A binder for this site has to meet two chemical demands at once: an exposed β-strand edge needs backbone hydrogen bonds, and the largely nonpolar helices and loops around it need side chains that fit them closely. The target is a tryptophan synthase beta chain-like PALP domain-containing protein from Bacteria candidate phyla, and the binder is a 77-residue minibinder. All structures and binding effects described here come from calculation, and none is an experimental observation.

Target sequence: MGIEADLIYAGSAGGTQAGLILGSKALGMKLQSVGVSPIYWEDKIDRIQQAANSAAELLKLDIQIDGNEINNTDAYIGQAYGVLTPECIQALKIVAQMEGVFLDPVYTSKAFAGLIDHIRKGQISSDQTVIFLHTGGTPALFAYNQELTDVSI

Starting binder sequence: SPRKKKKVKIFIFGPFLKNNPELLEKARKLLNRAIALYESGADPEEVQEALDDYNEVIKNASGAKLIEIDPEEIKEQ

In the starting model, the binder's first strand pairs through K9, F11 and F13 with target V130, F132 and H134. Its two helices and the loop before them gather around target F102 and extend toward L84, K93 and P105. Its second strand and tail lie along target E99, F112, I119 and R120. Every edit below is to the binder, and each trial is built on and compared with the best design so far.

Trial 1, E76D, is predicted to be tolerated, with no clear change in binding. In the binder's tail, E76 rests against target R120, whereas the shorter aspartate keeps the charge but has no lasting contact. That contact appears dispensable here, and the starting design is retained.

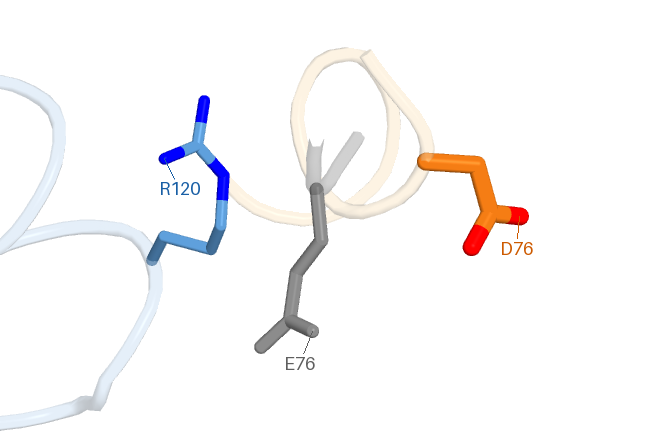
E76D near target R120, with the old side chain in gray, the new one in orange and target residues in blue. These views use one predicted model apiece and draw its polar contacts as dashes; the text goes by what most predictions agree on, which may be fewer bonds.

In trial 2, L17V leaves predicted affinity essentially unchanged and is not adopted. Leucine and valine both touch target F102 from the loop after the first strand, suggesting that the smaller side chain covers the ring adequately.

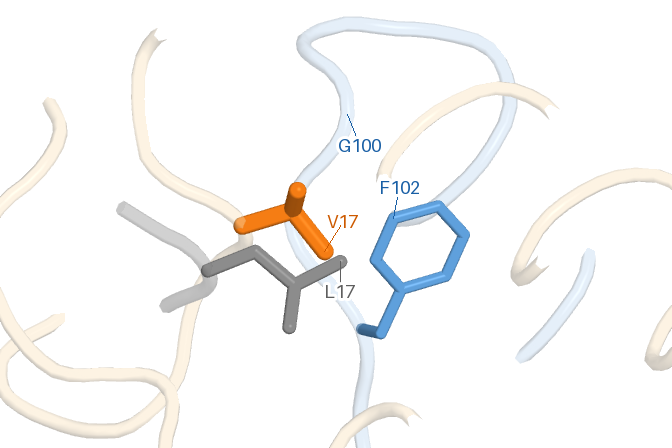
L17V with target G100 and F102.

Trial 3, R28K/L51Y/K65I, is computed to be roughly neutral, although the variant's placement on the target is uncertain. Originally, R28 in the first helix lies against target F102, L51 in the second helix meets L84 and P105, and K65 in the second strand touches V101 and hydrogen bonds to the E99 backbone. Isoleucine cannot make that side-chain bond, but the new contacts cannot be reliably described. The edits are dropped.

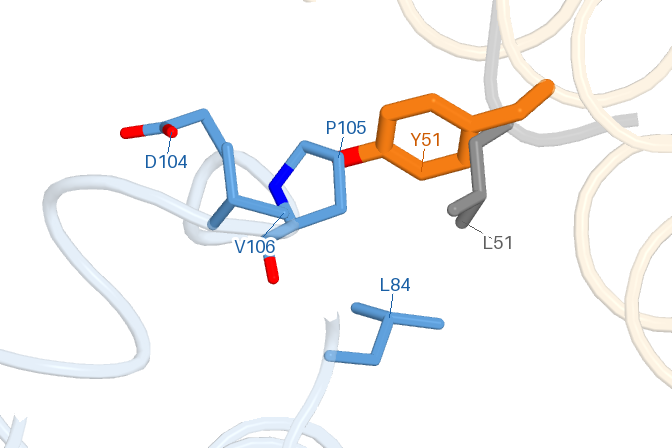
L51Y, with the variant laid onto the earlier design's pose, beside target L84, D104, P105 and V106.

The calculation is indifferent to L51I in trial 4. Isoleucine preserves the contacts with target L84 and P105, while binder Y54 replaces N55 as a partner of P105. Either aliphatic isomer seems to suit this nonpolar patch, and L51 stays.

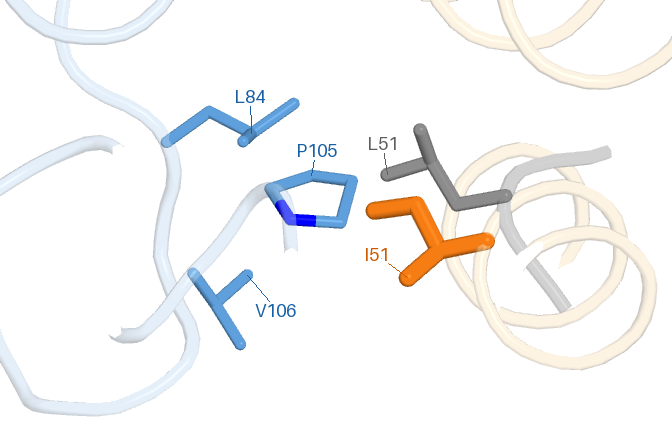
L51I with target L84, P105 and V106.

G14Y/E39W/Y54I, in trial 5, is predicted to bind worse and yields no reliable bound arrangement. G14, at the end of the first strand, only grazes target H134, and tyrosine adds considerable bulk there. E39W removes the first helix's salt bridge to target K93. Y54I removes a second-helix side chain that lies against target F102 and hydrogen bonds to the L103 backbone. Any of these could contribute, and all are discarded.

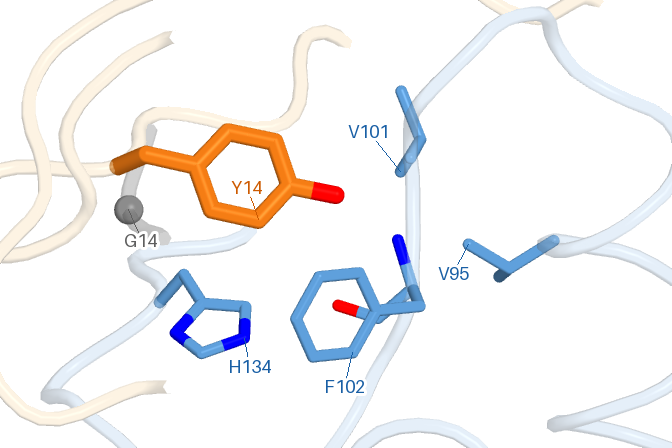
G14Y with target V95, V101, F102 and H134.

Trial 6 introduces I12L, which is expected to have little effect on affinity. On the first strand, isoleucine contacts target F112 and F132; leucine keeps F132 and trades F112 for V101. Exchanging one nonpolar partner for another at constant side-chain size seems to gain nothing, so the edit is set aside.

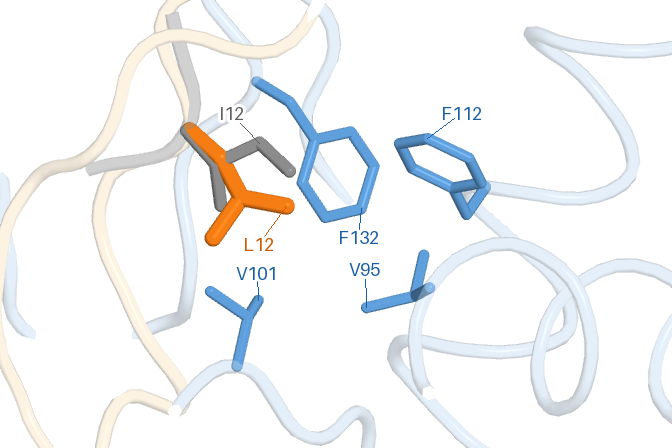
I12L with target V95, V101, F112 and F132.

D43S makes no appreciable difference to computed binding in trial 7. Neither residue engages the target from the loop between the helices, which is consistent with the charge being unimportant there. The starting design stands.

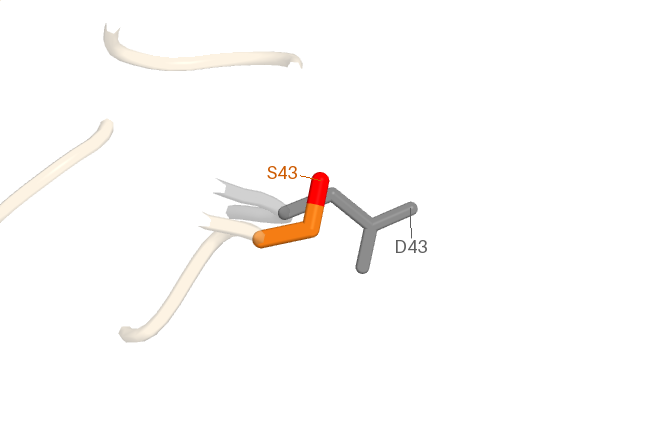
D43S, with no target residue close enough to be drawn.

In trial 8, I74Q is predicted to be tolerated without benefit and is not kept. The tail isoleucine sits against target I116, I119 and R120, while the polar glutamine merely brushes R120. Binder K65 also loses its hydrogen bond to target E99, and I12 gains contact with V95. The contacts do not explain why giving up so much nonpolar packing costs so little.

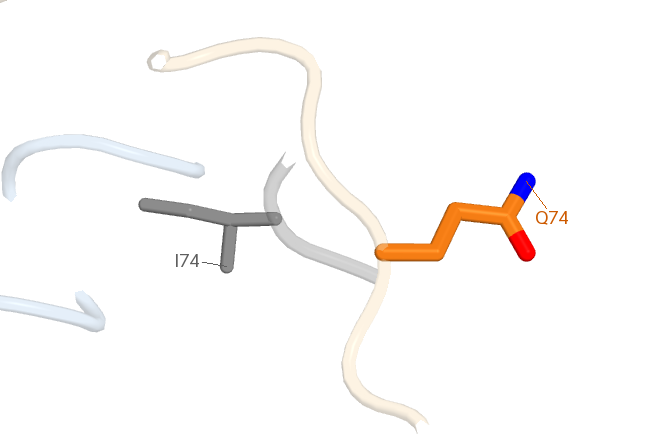
I74Q, with the old binder laid onto the new pose and no target residue close enough to be drawn.

Trial 9, P15R, is neither favored nor disfavored by the calculation. Just beyond the first strand, proline touches target H134. Arginine retains that contact and adds hydrogen bonds to H134 and, through its backbone, to F102. These may only repay the cost of desolvating and ordering a flexible residue, and P15 remains.

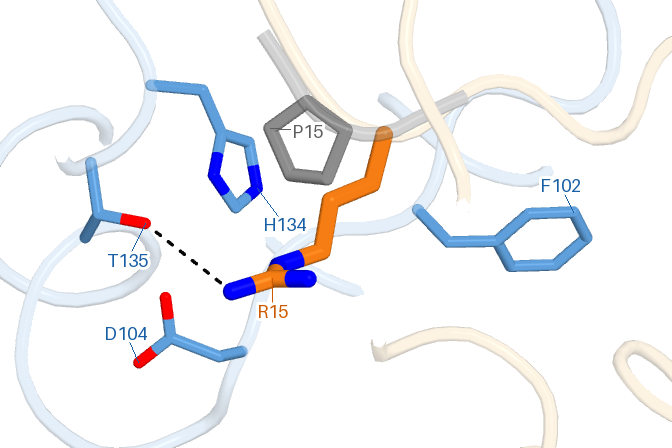
P15R with target F102, D104, H134 and T135.

I12F, in trial 10, is predicted to bind much better. Like leucine at this position, phenylalanine gives up target F112 for V101 and keeps F132, but it also reaches L103. The adjoining binder loop engages further: P15 meets target F102, F16 meets G100, and L17 forms a backbone hydrogen bond with G100, although K65 loses its bond to E99. The larger ring probably fills a hydrophobic space that isoleucine and leucine leave partly empty. This variant becomes the best design so far.

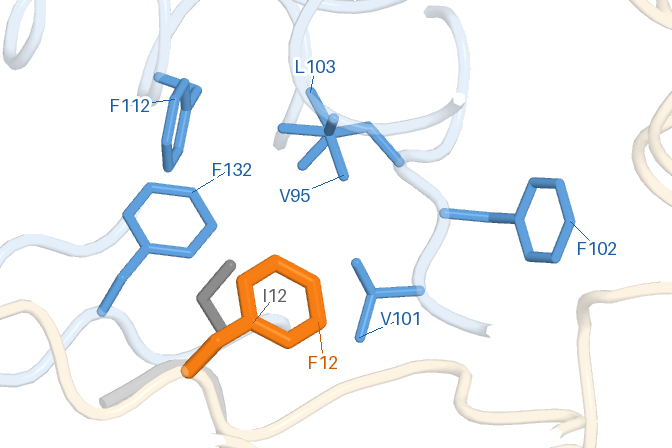
I12F with target V95, V101, F102, L103, F112 and F132.

Trial 11 adds I10V, which is expected to enhance affinity and is carried forward. Valine keeps the contact with target L115 but loses F112, while binder F11 and F13 gain contacts with target I131 and L141, respectively. Position 10 shares a face of the strand with F12, so a smaller side chain that still suits β structure may let the strand settle more closely.

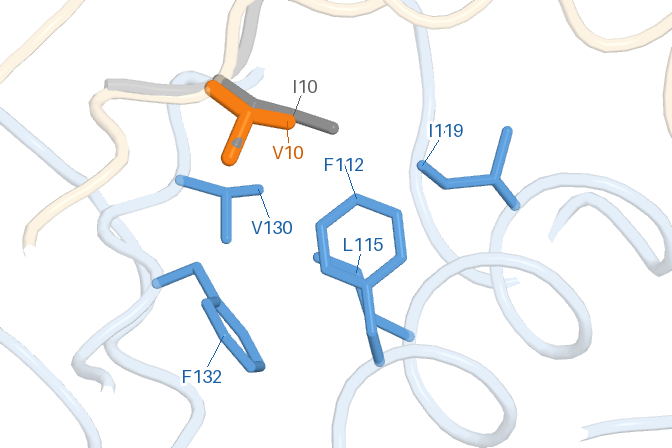
I10V with target F112, L115, I119, V130 and F132.

S62P is computed to be strongly unfavorable in trial 12 and is rejected. Neither residue has a stable target contact in the loop leading to the second strand, yet target F102 loses binder P15 and gains L24. Proline restricts the backbone and lacks an amide hydrogen, so the penalty may arise from distortion of the binder itself.

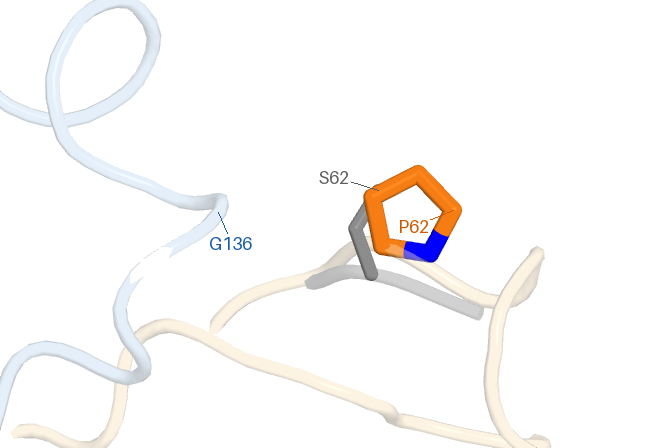
S62P with target G136.

In trial 13, N55M is predicted to bind worse. Both asparagine and methionine contact target P105 from the second helix, but neighboring binder Y54 loses its own contact with that proline. In this setting the longer, less polar side chain finds no new partner, and the edit is not retained.

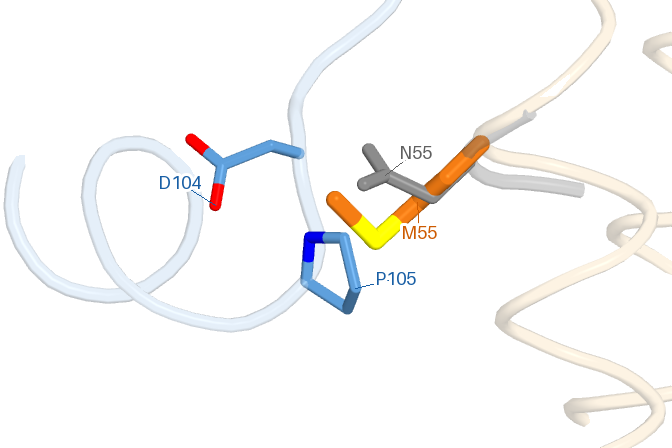
N55M with target D104 and P105.

Trial 14, P44N/Q48L/N55M, is favored by the calculation and becomes the best design so far. P44 and Q48, early in the second helix, had no persistent target contacts. N44 now touches target V83 and hydrogen bonds to the backbone of G82 and L84. Binder L48 and V47 cover target L84 in place of L51, and M55 reaches D104 as well as P105, while I35 loses target I89. Because N55M alone is disfavored, the gain plausibly comes from the new hold on the target loop around L84, or from the edits acting together. Their individual shares are unresolved.

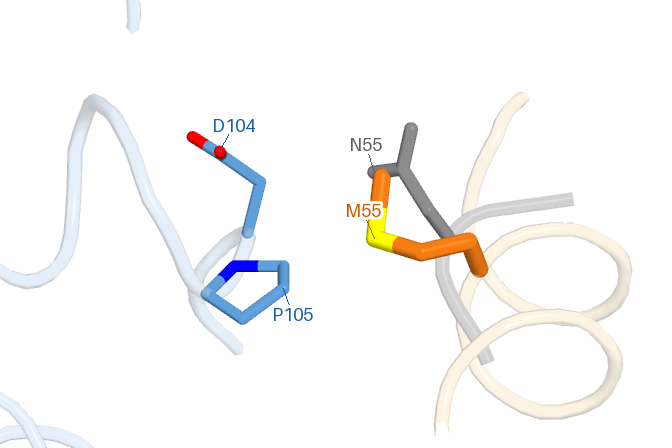
N55M, as part of P44N/Q48L/N55M, with target D104 and P105.

I74L is expected to reduce affinity in trial 15. Leucine keeps target I116, I119 and R120 and adds a backbone hydrogen bond to R120. However, binder K75 loses its hydrogen bond to target Q90, E76 leaves R120, and Q77 leaves P86. Given the neutral glutamine in the starting design, the cost may reflect a shifted tail more than a strict need for isoleucine. I74 is kept.

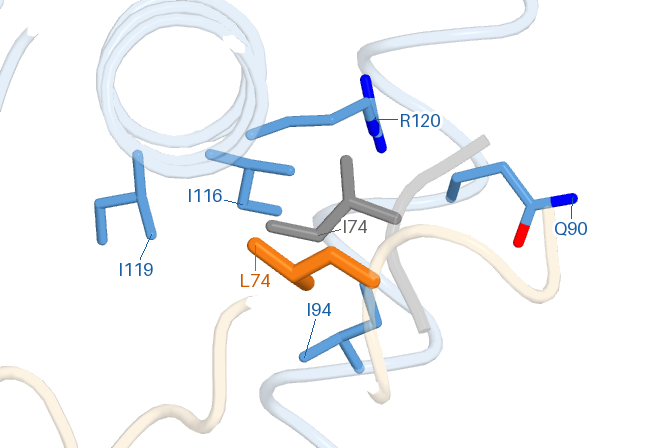
I74L with target Q90, I94, I116, I119 and R120.

Trial 16, I69L, is disfavored by the calculation and discarded. Either residue contacts target F112 and I119 from the second strand, but with leucine, binder E76 loses target R120 and Q77 loses P86 and E87. The β-branched isoleucine may better hold the strand in a shape that positions the tail.

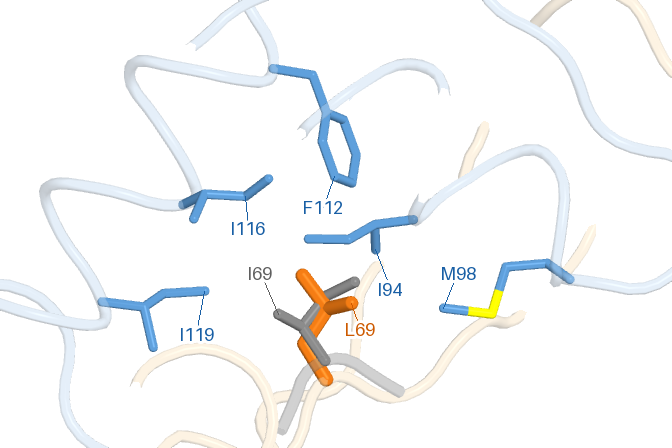
I69L with target I94, M98, F112, I116 and I119.

Predicted binding hardly changes with R3S in trial 17. Neither side chain has a steady hold on the target from the binder's N-terminal loop, so the positive charge seems unnecessary. The edit is not carried forward.

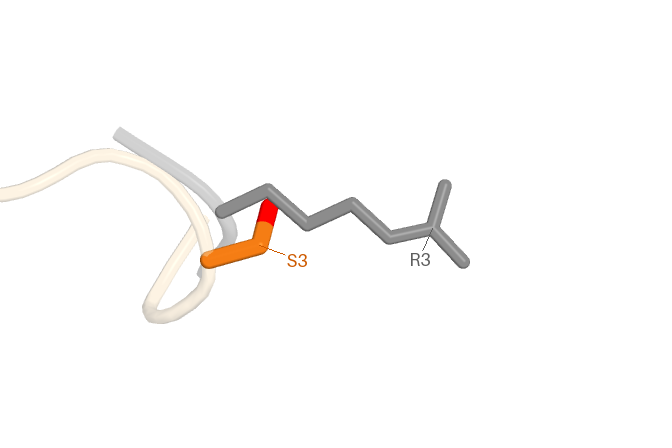
R3S, with no target residue close enough to be drawn.

In trial 18, N32D/K65S/I74L is computed to be unfavorable and is dropped. Position 32 stays clear of the target. Serine at 65 only skims target E99 and V101 and loses lysine's backbone-directed hydrogen bond to E99, although binder K18 gains a salt bridge there. L74 keeps its nonpolar contacts, but K75 again loses target Q90. I74L alone is already disfavored, so the other edits cannot be assigned a penalty.

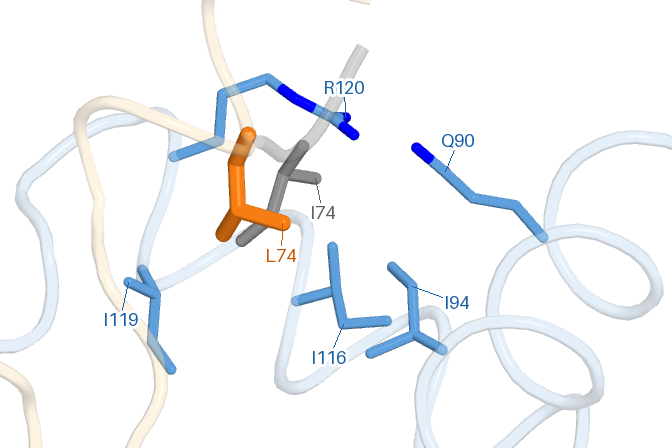
I74L, as part of N32D/K65S/I74L, with target Q90, I94, I116, I119 and R120.

Trial 19, S40A/S62P/I74L, is predicted to be severely damaging and is not adopted. Positions 40 and 62 lack stable target contacts before and after, and L74 hydrogen bonds to target R120 through its backbone but no longer packs against it. Binder P15 loses target F102, F13 loses L133, and K75 loses Q90. The earlier single edits point to S62P as the likely main cause, with I74L contributing; the effect of S40A is unknown.

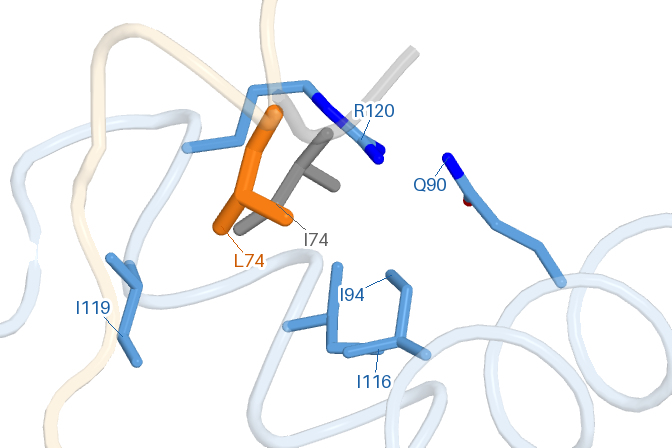
I74L, as part of S40A/S62P/I74L, with target Q90, I94, I116, I119 and R120.

The best design overall is that of trial 14, which carries I10V/I12F/P44N/Q48L/N55M. It is predicted to bind far better than the starting design, and its interface is modelled with confidence.

Final binder sequence: SPRKKKKVKVFFFGPFLKNNPELLEKARKLLNRAIALYESGADNEEVLEALDDYMEVIKNASGAKLIEIDPEEIKEQ

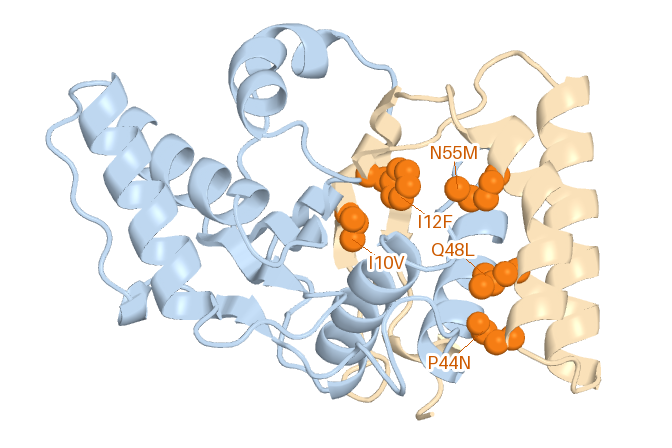
The final complex, with the target in pale blue, the binder in pale orange and side chains that differ from the start as orange spheres.

For this target, the predictions favor a binder strand that pairs with V130, F132 and H134 and offers nonpolar side chains of well-matched size: an aromatic ring at binder position 12, against target V101, L103 and F132, and a compact valine at position 10, against L115. Target F102 is enclosed by binder P15, L17, L24, A27, R28, Y54 and I58, a mostly nonpolar group. In the second helix, a hydrogen-bonding asparagine at 44, leucine at 48 and methionine at 55 are favored as a set, engaging the target loops around L84 and P105. Isoleucine is preferred to leucine at 69 and 74, along target F112, I116 and I119.

The calculations argue against proline at binder position 62, methionine at 55 without its companion edits, and the combination of bulk at 14 with loss of E39 and Y54. Removing charge at positions 3 and 43, away from the interface, brings no predicted gain, and neither do the extra hydrogen bonds of arginine at 15.